# Design review: a nanobody against a Lysobacter DUF4189 protein

A lone tryptophan on a strand marked one edge of this site on the DUF4189 domain-containing protein from Lysobacter. Beside it ran a helical face of aliphatic and polar side chains, bordered by a loop. Every structure and every effect on binding described here came from computation, not experiment.

Target sequence: MKHLSKRSALAPLLLAAALFAPAASAEPHTNFVYGSGAWADETTATVIAINQAITVCQQSGGSVLFGYTVVARQFIHPNWGITVAIRCQYP

Starting nanobody (VHH) sequence: QVQLVESGGGLVQAGGSLRLSCAASGFIGSSVVTAWFRRAPGKEREFVAAILKIDGKTFYTDSVKGRFTISRDHAKNTVSLQMNSLRPEDTAVYYCATVLGFFSFNYWGQGTRVTVSA

Modelled complex:
């Protein structure tokens, strides 16, 4: 009881929501991140999808684990549509 | 501002070789892919090759596999396209391109002309 009061314990409780969220995610964890691309040829659509997934991972503060998986592909005239998943590791 | 500058185009005889280079400047450091496209006379622009920055994975259109090699120089932030066993059908303006952000290929060079004579 005295420890929390002396150390501005109430401030840590309010800041703990913000600080606790970063500390709570201190353990590495991996999520799937998805990207989509569309182009007349399938390979270009796939490259665009991969770039989008990597961009999402990096902009969210993660690091890309190498490799990708095509999780959807369809031809919607005149384009191929490709969605890929990558694994994104967070500290 | 991202700038892409191609070089190395020219006239070459069929069966010959040519090496294109793409130099990037500006904010391209967040780009994760560099690609080559080409536009032949009277045709739509077509994909040729791409390389990913993070792992060096490469992609090629079928008609150039085994003849063209895309590579990246990490130190100079350049991407090269080695074109061997050139054919008249490879005659085109070659463009370097990248994706910055969540869009499709949105940054393009001015192009370098390659002419392959019979």
């Amino acid at each position: 009881m005295k420890h929390l009061s002396k150390r501005s314990a109430l401030a840590p409780l309010l800041l703990a929501a913000a600080l606790f969220a970063p500390a709570a995610s201190a353990e590495p964890h991996t999520n799937f991140v998805y990207g989509s691309g569309a182009w007349a040829d399938e390979t270009t659509a796939t490259v665009i999808a991969i770039n989008q997934a990597i961009t999402v991972c990096q902009q969210s503060g993660g690091s890309v684990l190498f490799g990708y998986t095509v999780v959807a592909r369809q031809f919607i005239h005149p384009n191929w549509g490709i969605t890929v998943a990558i694994r994104c590791q967070y500290p | 501002q991202v700038q892409l500058v191609e070089s190395g185009g020219g006239l070459v005889q069929a069966g010959g070789s040519l090496r294109l280079s793409c130099a990037a400047s500006g904010f391209i450091g967040s780009s994760v892919v560099t690609a080559w496209f080409r536009r032949a006379p009277g045709k739509e622009r077509e994909f040729v090759a791409a390389i990913l920055k993070i792992d060096g994975k490469t992609f090629y259109t079928d008609s150039v596999k085994g003849r063209f090699t895309i590579s990246r120089d990490h130190a100079k932030n350049t991407v090269s396209l080695q074109m061997n066993s050139l054919r008249p059908e490879d005659t085109a303006v070659y463009y370097c391109a990248t994706v910055l952000g969540f869009f499709s290929f949105n940054y393009w060079g001015q192009g370098t002309r390659v002419t392959v004579s019979a």

Numbering is sequential along each chain and follows no antibody scheme. Each mutant was made from, and compared with, the best design at that point, called the parent.

## CDR2 and the CDR3 phenylalanines

L52F replaced a CDR2 leucine that lay against the target's Ile50. With this substitution, predicted affinity rose sharply, and the mutant became the parent. Phe52 kept that contact and spread across target Val47, Asn51 and Ile54. Elsewhere, binder Phe105 gained target Val47, while binder Val32 lost Asn51. The flat ring probably covered a largely nonpolar patch of helix that leucine had only partly reached.

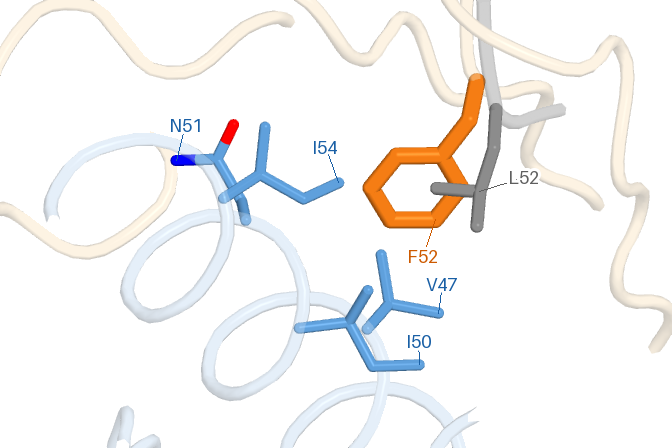
L52F, with the old side chain in gray, the new one in orange, and target Val47, Ile50, Asn51 and Ile54 in blue. The close-ups each come from a single predicted structure, whose polar contacts are dashed; only those that persist from model to model count as bonds in the text.

The next mutant combined I54V in CDR2 with F105D in CDR3. Binder Ile54 had touched the target's Ile54 and Val64, and binder Phe105 its Val47 and Ile48. When both were applied, modelled binding weakened greatly, and the parent stood. No reliable pose emerged. Shortening one hydrophobic side chain and replacing another with a charge could each have hurt, but their effects could not be separated.

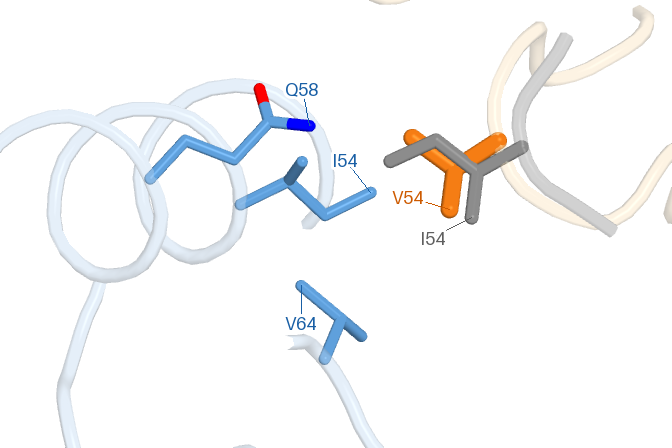
I54V, with the mutant laid onto the parent's pose beside target Ile54, Gln58 and Val64.

I54R changed only that CDR2 isoleucine, which bridged Ile54 on the target's helix and Val64 in its loop. Swapped into the parent, it severely impaired predicted binding and was dropped. The mutant could not be placed on the target with confidence. A long, charged arginine was presumably a poor partner for these aliphatic side chains.

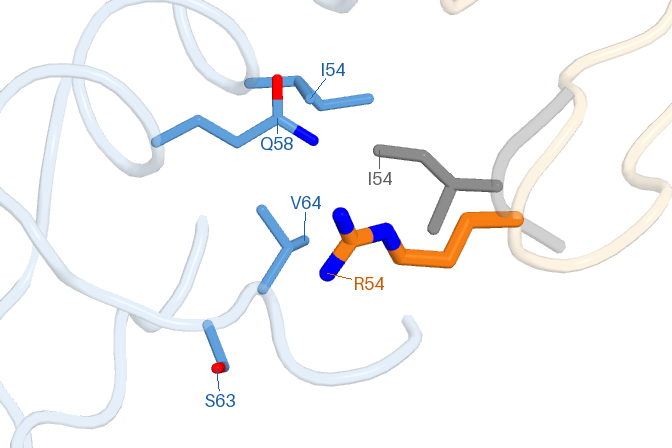
I54R beside target Ile54, Gln58, Ser63 and Val64.

F102L altered a CDR3 residue that rested on target Gln52, Thr55, Val56 and Gln59 and made a backbone hydrogen bond to Gln52. Its computed binding was judged about equal to that of the parent, which was retained. Leu102 touched only Gln52 and Thr55 and lacked the hydrogen bond, suggesting that the ring's wider reach over this mostly polar surface added little.

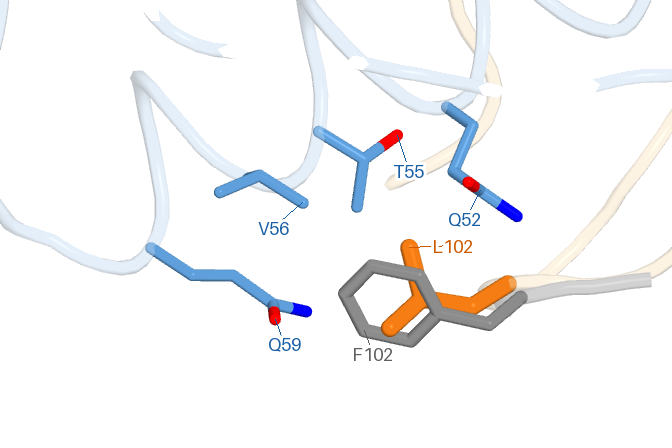
F102L beside target Gln52, Thr55, Val56 and Gln59.

D55L replaced a CDR2 aspartate that leaned on Phe66 in the target's loop. The binder with D55L roughly matched the parent in predicted affinity and was not kept. Leu55 still met Phe66, while the binder's framework Arg45 lost contact with target Trp39. As both a charged and a nonpolar residue fitted, this position seemed undemanding.

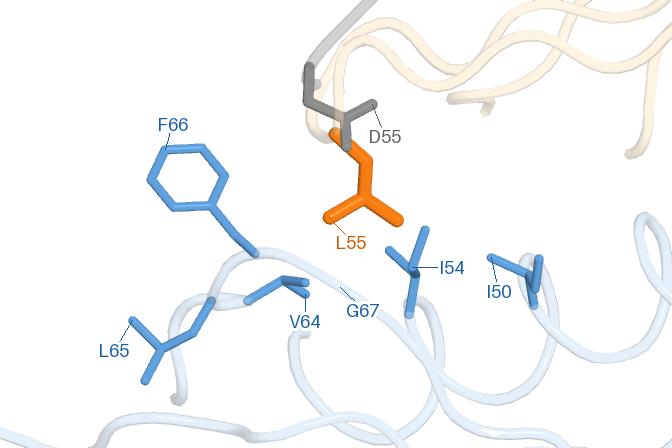
D55L beside target Ile50, Ile54, Val64, Leu65, Phe66 and Gly67.

F59Q was paired with F105D. In CDR2, Phe59 had covered target Thr43, Val47, Ile50 and Tyr68, while CDR3's Phe105 had met Val47 and Ile48. With both substitutions, expected affinity fell steeply, so the parent remained. There was no dependable pose to inspect. Replacing both rings around target Val47 with polar groups probably removed much of the hydrophobic contact, though neither change could be blamed individually.

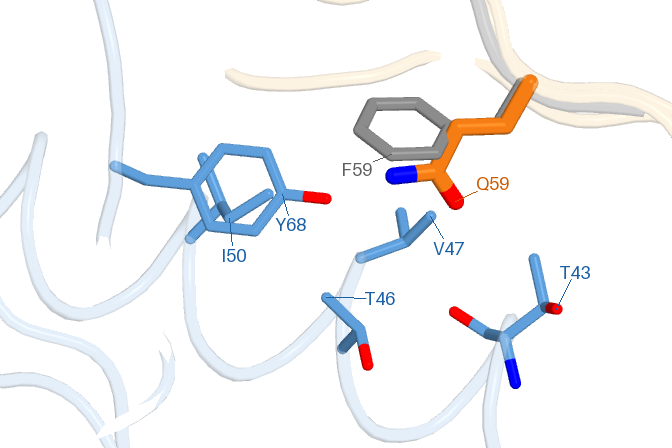
F59Q, with the mutant laid onto the parent's pose beside target Thr43, Thr46, Val47, Ile50 and Tyr68.

## The helical face and its margins

S31I in CDR1 came together with F103G in CDR3. Ser31 had no consistent contact with the target, and Phe103 made a backbone hydrogen bond to target Gln52. When the pair was applied, predicted binding strengthened, and this mutant became the parent. Ile31 likewise found no lasting partner, and Gly103 only grazed target Ile48 and Gln52. Binder Val32 regained target Asn51, while binder Phe102 lost its backbone bond to Gln52. These contacts did not explain the gain, and neither substitution was tested alone.

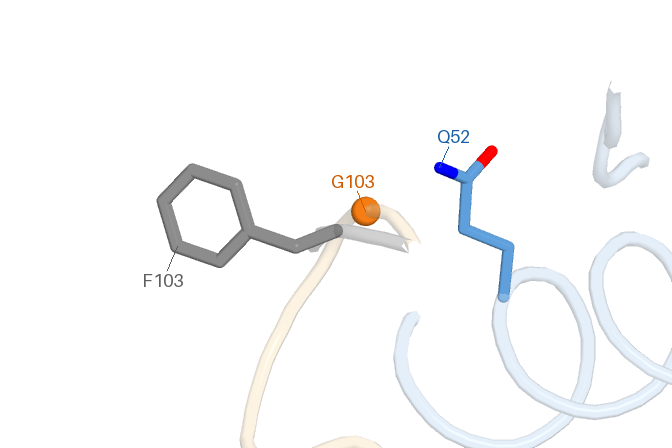
F103G beside target Gln52.

F52W enlarged the CDR2 ring that sat on target Val47, Ile50, Asn51 and Ile54. Introduced into the parent, it badly impaired computed binding and was set aside. No trustworthy pose was obtained. The indole may have been too bulky, or the wrong shape, for the space that phenylalanine occupied.

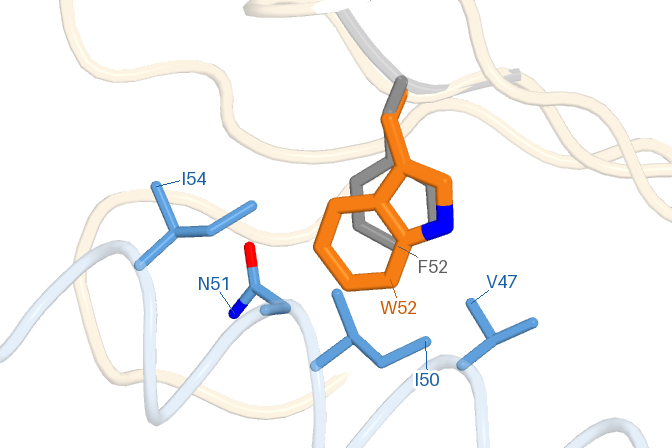
F52W, with the mutant laid onto the parent's pose beside target Val47, Ile50, Asn51 and Ile54.

V32T exchanged a methyl group for a hydroxyl on a CDR1 residue touching target Asn51 and Ile54. The mutant's predicted binding was judged equivalent, and the parent stayed. Thr32 traded that packing for a hydrogen bond to Asn51. Binder Ile54 gained target Phe66, but binder Phe47 lost target Thr44 and binder Val99 lost Asn51. The gains and losses may simply have cancelled.

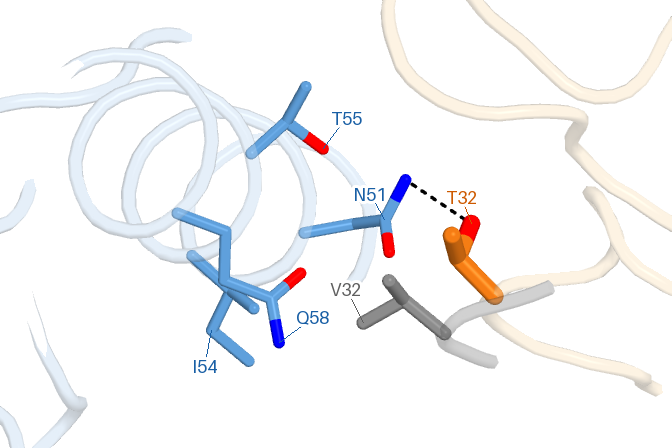
V32T beside target Asn51, Ile54, Thr55 and Gln58.

F59Y added a hydroxyl to the CDR2 ring lying among target Thr43, Val47, Ile50 and Tyr68. The binder with F59Y was predicted to underperform the parent by a wide margin and was discarded. Tyr59 kept all those partners except Thr43, and binder Phe105 lost Val47. The hydroxyl may have lacked room or a hydrogen-bonding partner, either of which would make it costly to bury.

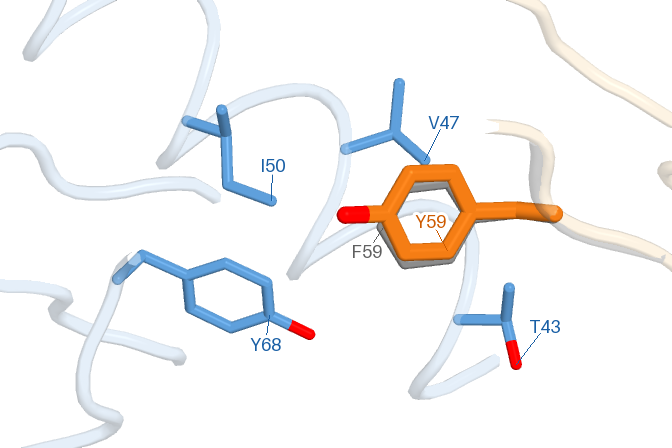
F59Y, with the parent laid onto the mutant's pose beside target Thr43, Val47, Ile50 and Tyr68.

S104I replaced a CDR3 serine that just brushed target Trp39 and Ile48. With this substitution, modelled affinity dropped sharply, and the parent was kept. Ile104 packed against both residues, so the contacts alone did not account for the loss. One possibility was that a bulkier, β-branched residue strained the CDR3 loop.

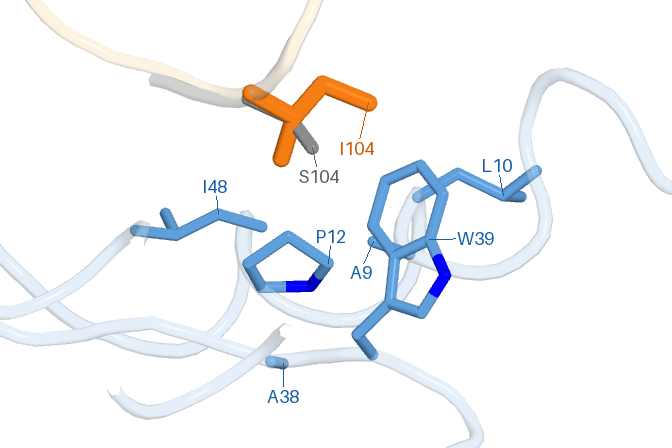
S104I, with the parent laid onto the mutant's pose beside target Ala9, Leu10, Pro12, Ala38, Trp39 and Ile48.

## Around the target's Asn51

V33W changed a CDR1 valine that sat against target Asn51. Placed in the parent, the substitution greatly reduced predicted binding and was not carried forward. The mutant had no convincing pose. Tryptophan was probably too large for a position so close to the helix.

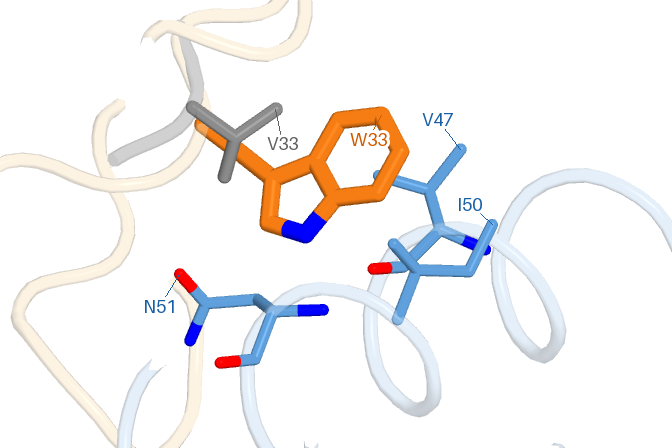
V33W, with the mutant laid onto the parent's pose beside target Val47, Ile50 and Asn51.

V32N put an amide in place of the neighbouring CDR1 valine, which touched target Asn51 and Ile54. Its computed binding was judged better, and it became the parent. Asn32 stayed against Ile54 and formed a hydrogen bond to target Gln58, while neither it nor binder Val99 now packed against Asn51. Unlike threonine, asparagine added a polar bond without giving up the target's Ile54, which may explain the difference.

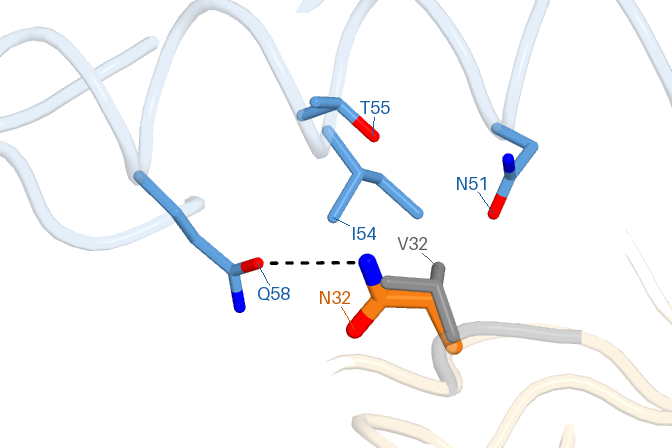
V32N beside target Asn51, Ile54, Thr55 and Gln58.

V99T altered a CDR3 valine that by then only skimmed target Asn51. The binder with V99T was about level with the parent in predicted binding and was not adopted. Thr99 remained just as marginal, although binder Gly101 gained a backbone hydrogen bond to Asn51. With so little direct contact, a swap between similarly sized residues probably mattered little.

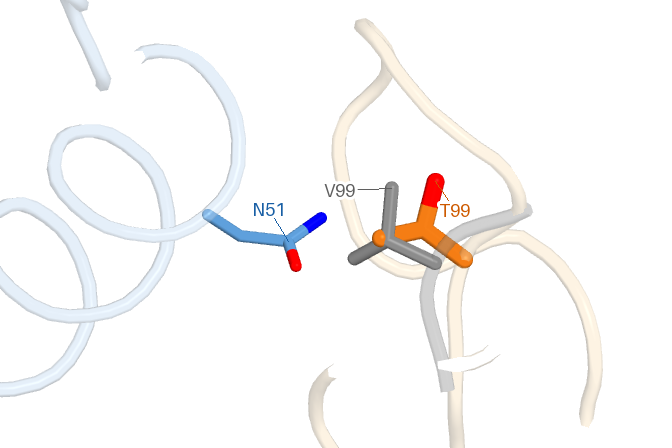
V99T beside target Asn51.

F52S put a small polar residue in place of the CDR2 ring spanning target Val47, Ile50, Asn51 and Ile54. This binder fell far short of the parent in modelled affinity and was rejected. Its placement on the target was uncertain. Serine presumably left the patch uncovered, in keeping with the earlier advantage of phenylalanine over leucine.

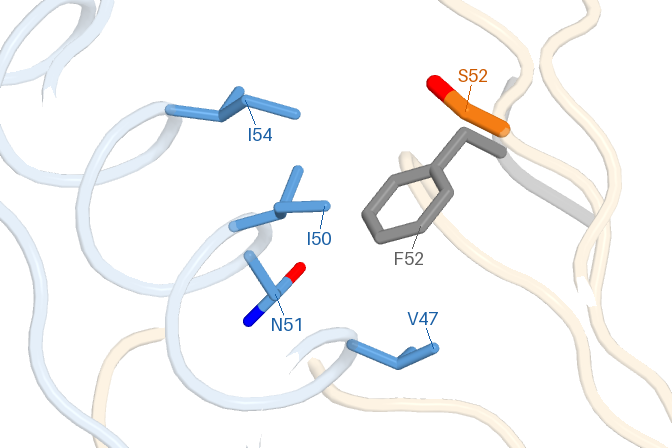
F52S beside target Val47, Ile50, Asn51 and Ile54.

F52W was then tried in the parent carrying Asn32, where binder Phe52 had those same partners. With tryptophan, predicted affinity again fell steeply, and the parent stood. This time a pose was available. Trp52 touched the same target residues, and the binder gained contacts to Asn51 through Val99 packing and a Gly101 backbone hydrogen bond, but its Ala50 lost target Val47. The larger ring may have disturbed the close seating of CDR2 on the helix.

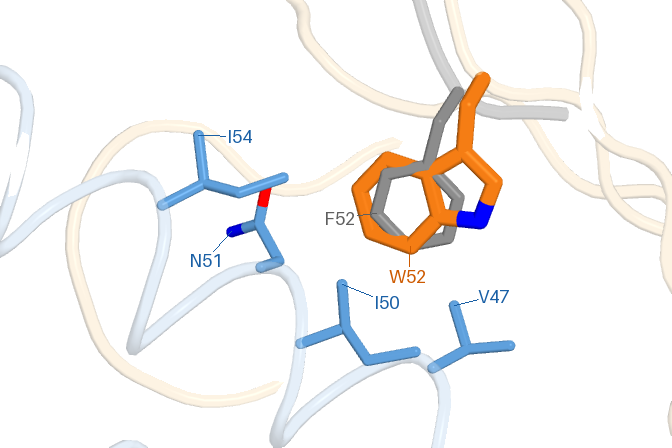
F52W beside target Val47, Ile50, Asn51 and Ile54.

## CDR3 at the two ends of the helix

F105Y added a hydroxyl to the CDR3 ring resting on target Thr44, Val47 and Ile48. When it was applied, computed binding weakened greatly, and the parent was retained. Tyr105 held only Ile48. Binder Ser104 settled against target Trp39, and binder Asn32 lost target Ile54. As at binder position 59, a snug, largely nonpolar site appeared unable to accommodate the hydroxyl.

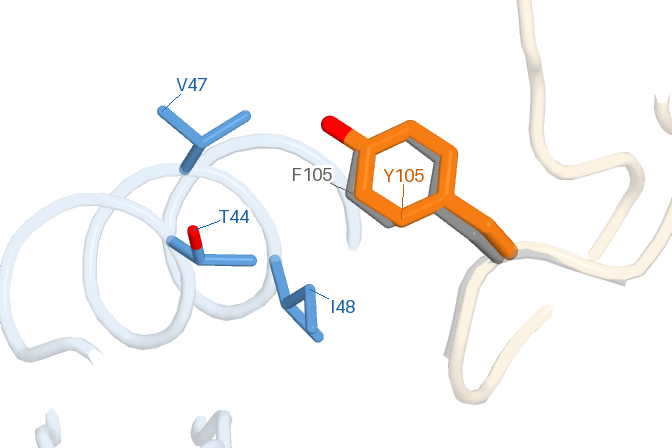
F105Y beside target Thr44, Val47 and Ile48.

F102D put a carboxylate in place of the CDR3 ring lying over target Gln52, Thr55, Val56 and Gln59. Swapped into the parent, it left predicted binding essentially unaltered and was not kept. Asp102 made no persistent contact with the target. Together with F102L, this suggested that the position contributed little, however extensive its contacts looked.

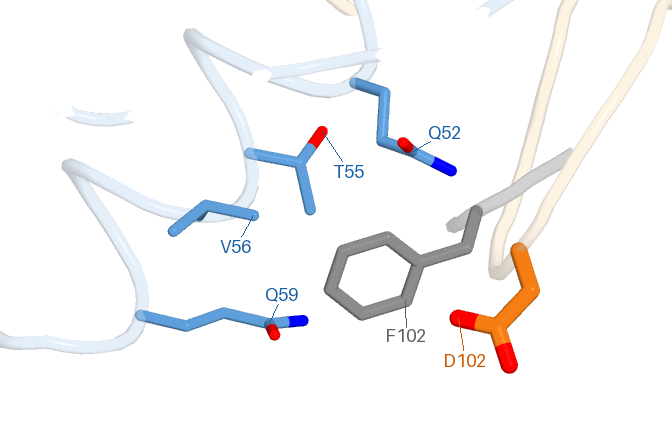
F102D beside target Gln52, Thr55, Val56 and Gln59.

## The whole interface

The top-ranked design carried S31I, V32N, L52F and F103G. Its predicted binding was far better than that of the starting nanobody, and its interface was modelled with confidence.

Final sequence: QVQLVESGGGLVQAGGSLRLSCAASGFIGSINVTAWFRRAPGKEREFVAAIFKIDGKTFYTDSVKGRFTISRDHAKNTVSLQMNSLRPEDTAVYYCATVLGFGSFNYWGQGTRVTVSA

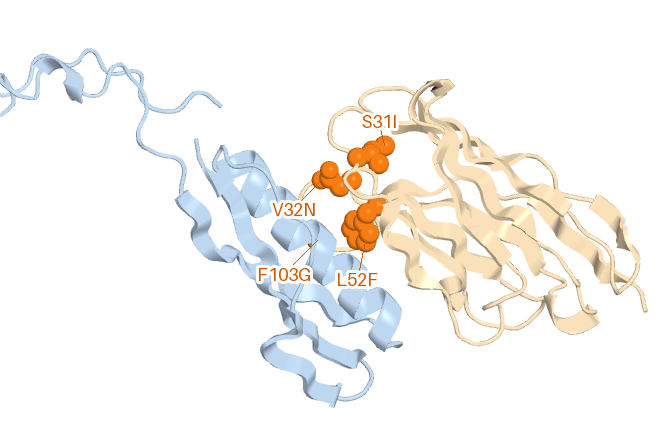
The whole final complex, with the target in pale blue, the binder in pale orange and the side chains that differ from the start as orange spheres.

The predictions favored closely fitted hydrophobic cover for the target's Val47, Ile48, Ile50 and Ile54. Binder Phe52, Phe59 and Phe105 appeared to carry the interface, converging on target Val47. Phenylalanine ranked far above leucine, serine and tryptophan at position 52, and far above tyrosine at 59 and 105. Nearby, the binder fared much better with aliphatic Val33 and Ile54 than with tryptophan and arginine, respectively. Its Phe37, Phe47 and Ala50 also touched the target but were never varied.

At the margins, the predictions favored binder Asn32, which reached target Gln58, and the pair Ile31 and Gly103, whose separate roles remained unknown. Binder positions 55, 99 and 102 tolerated the substitutions tried but gained nothing from them. The changes to avoid, on this computed evidence, were hydroxyls or polar replacements at the central phenylalanines, a long charged side chain at binder position 54, and added bulk at Val33, Phe52 or Ser104, even where it brought extra contacts.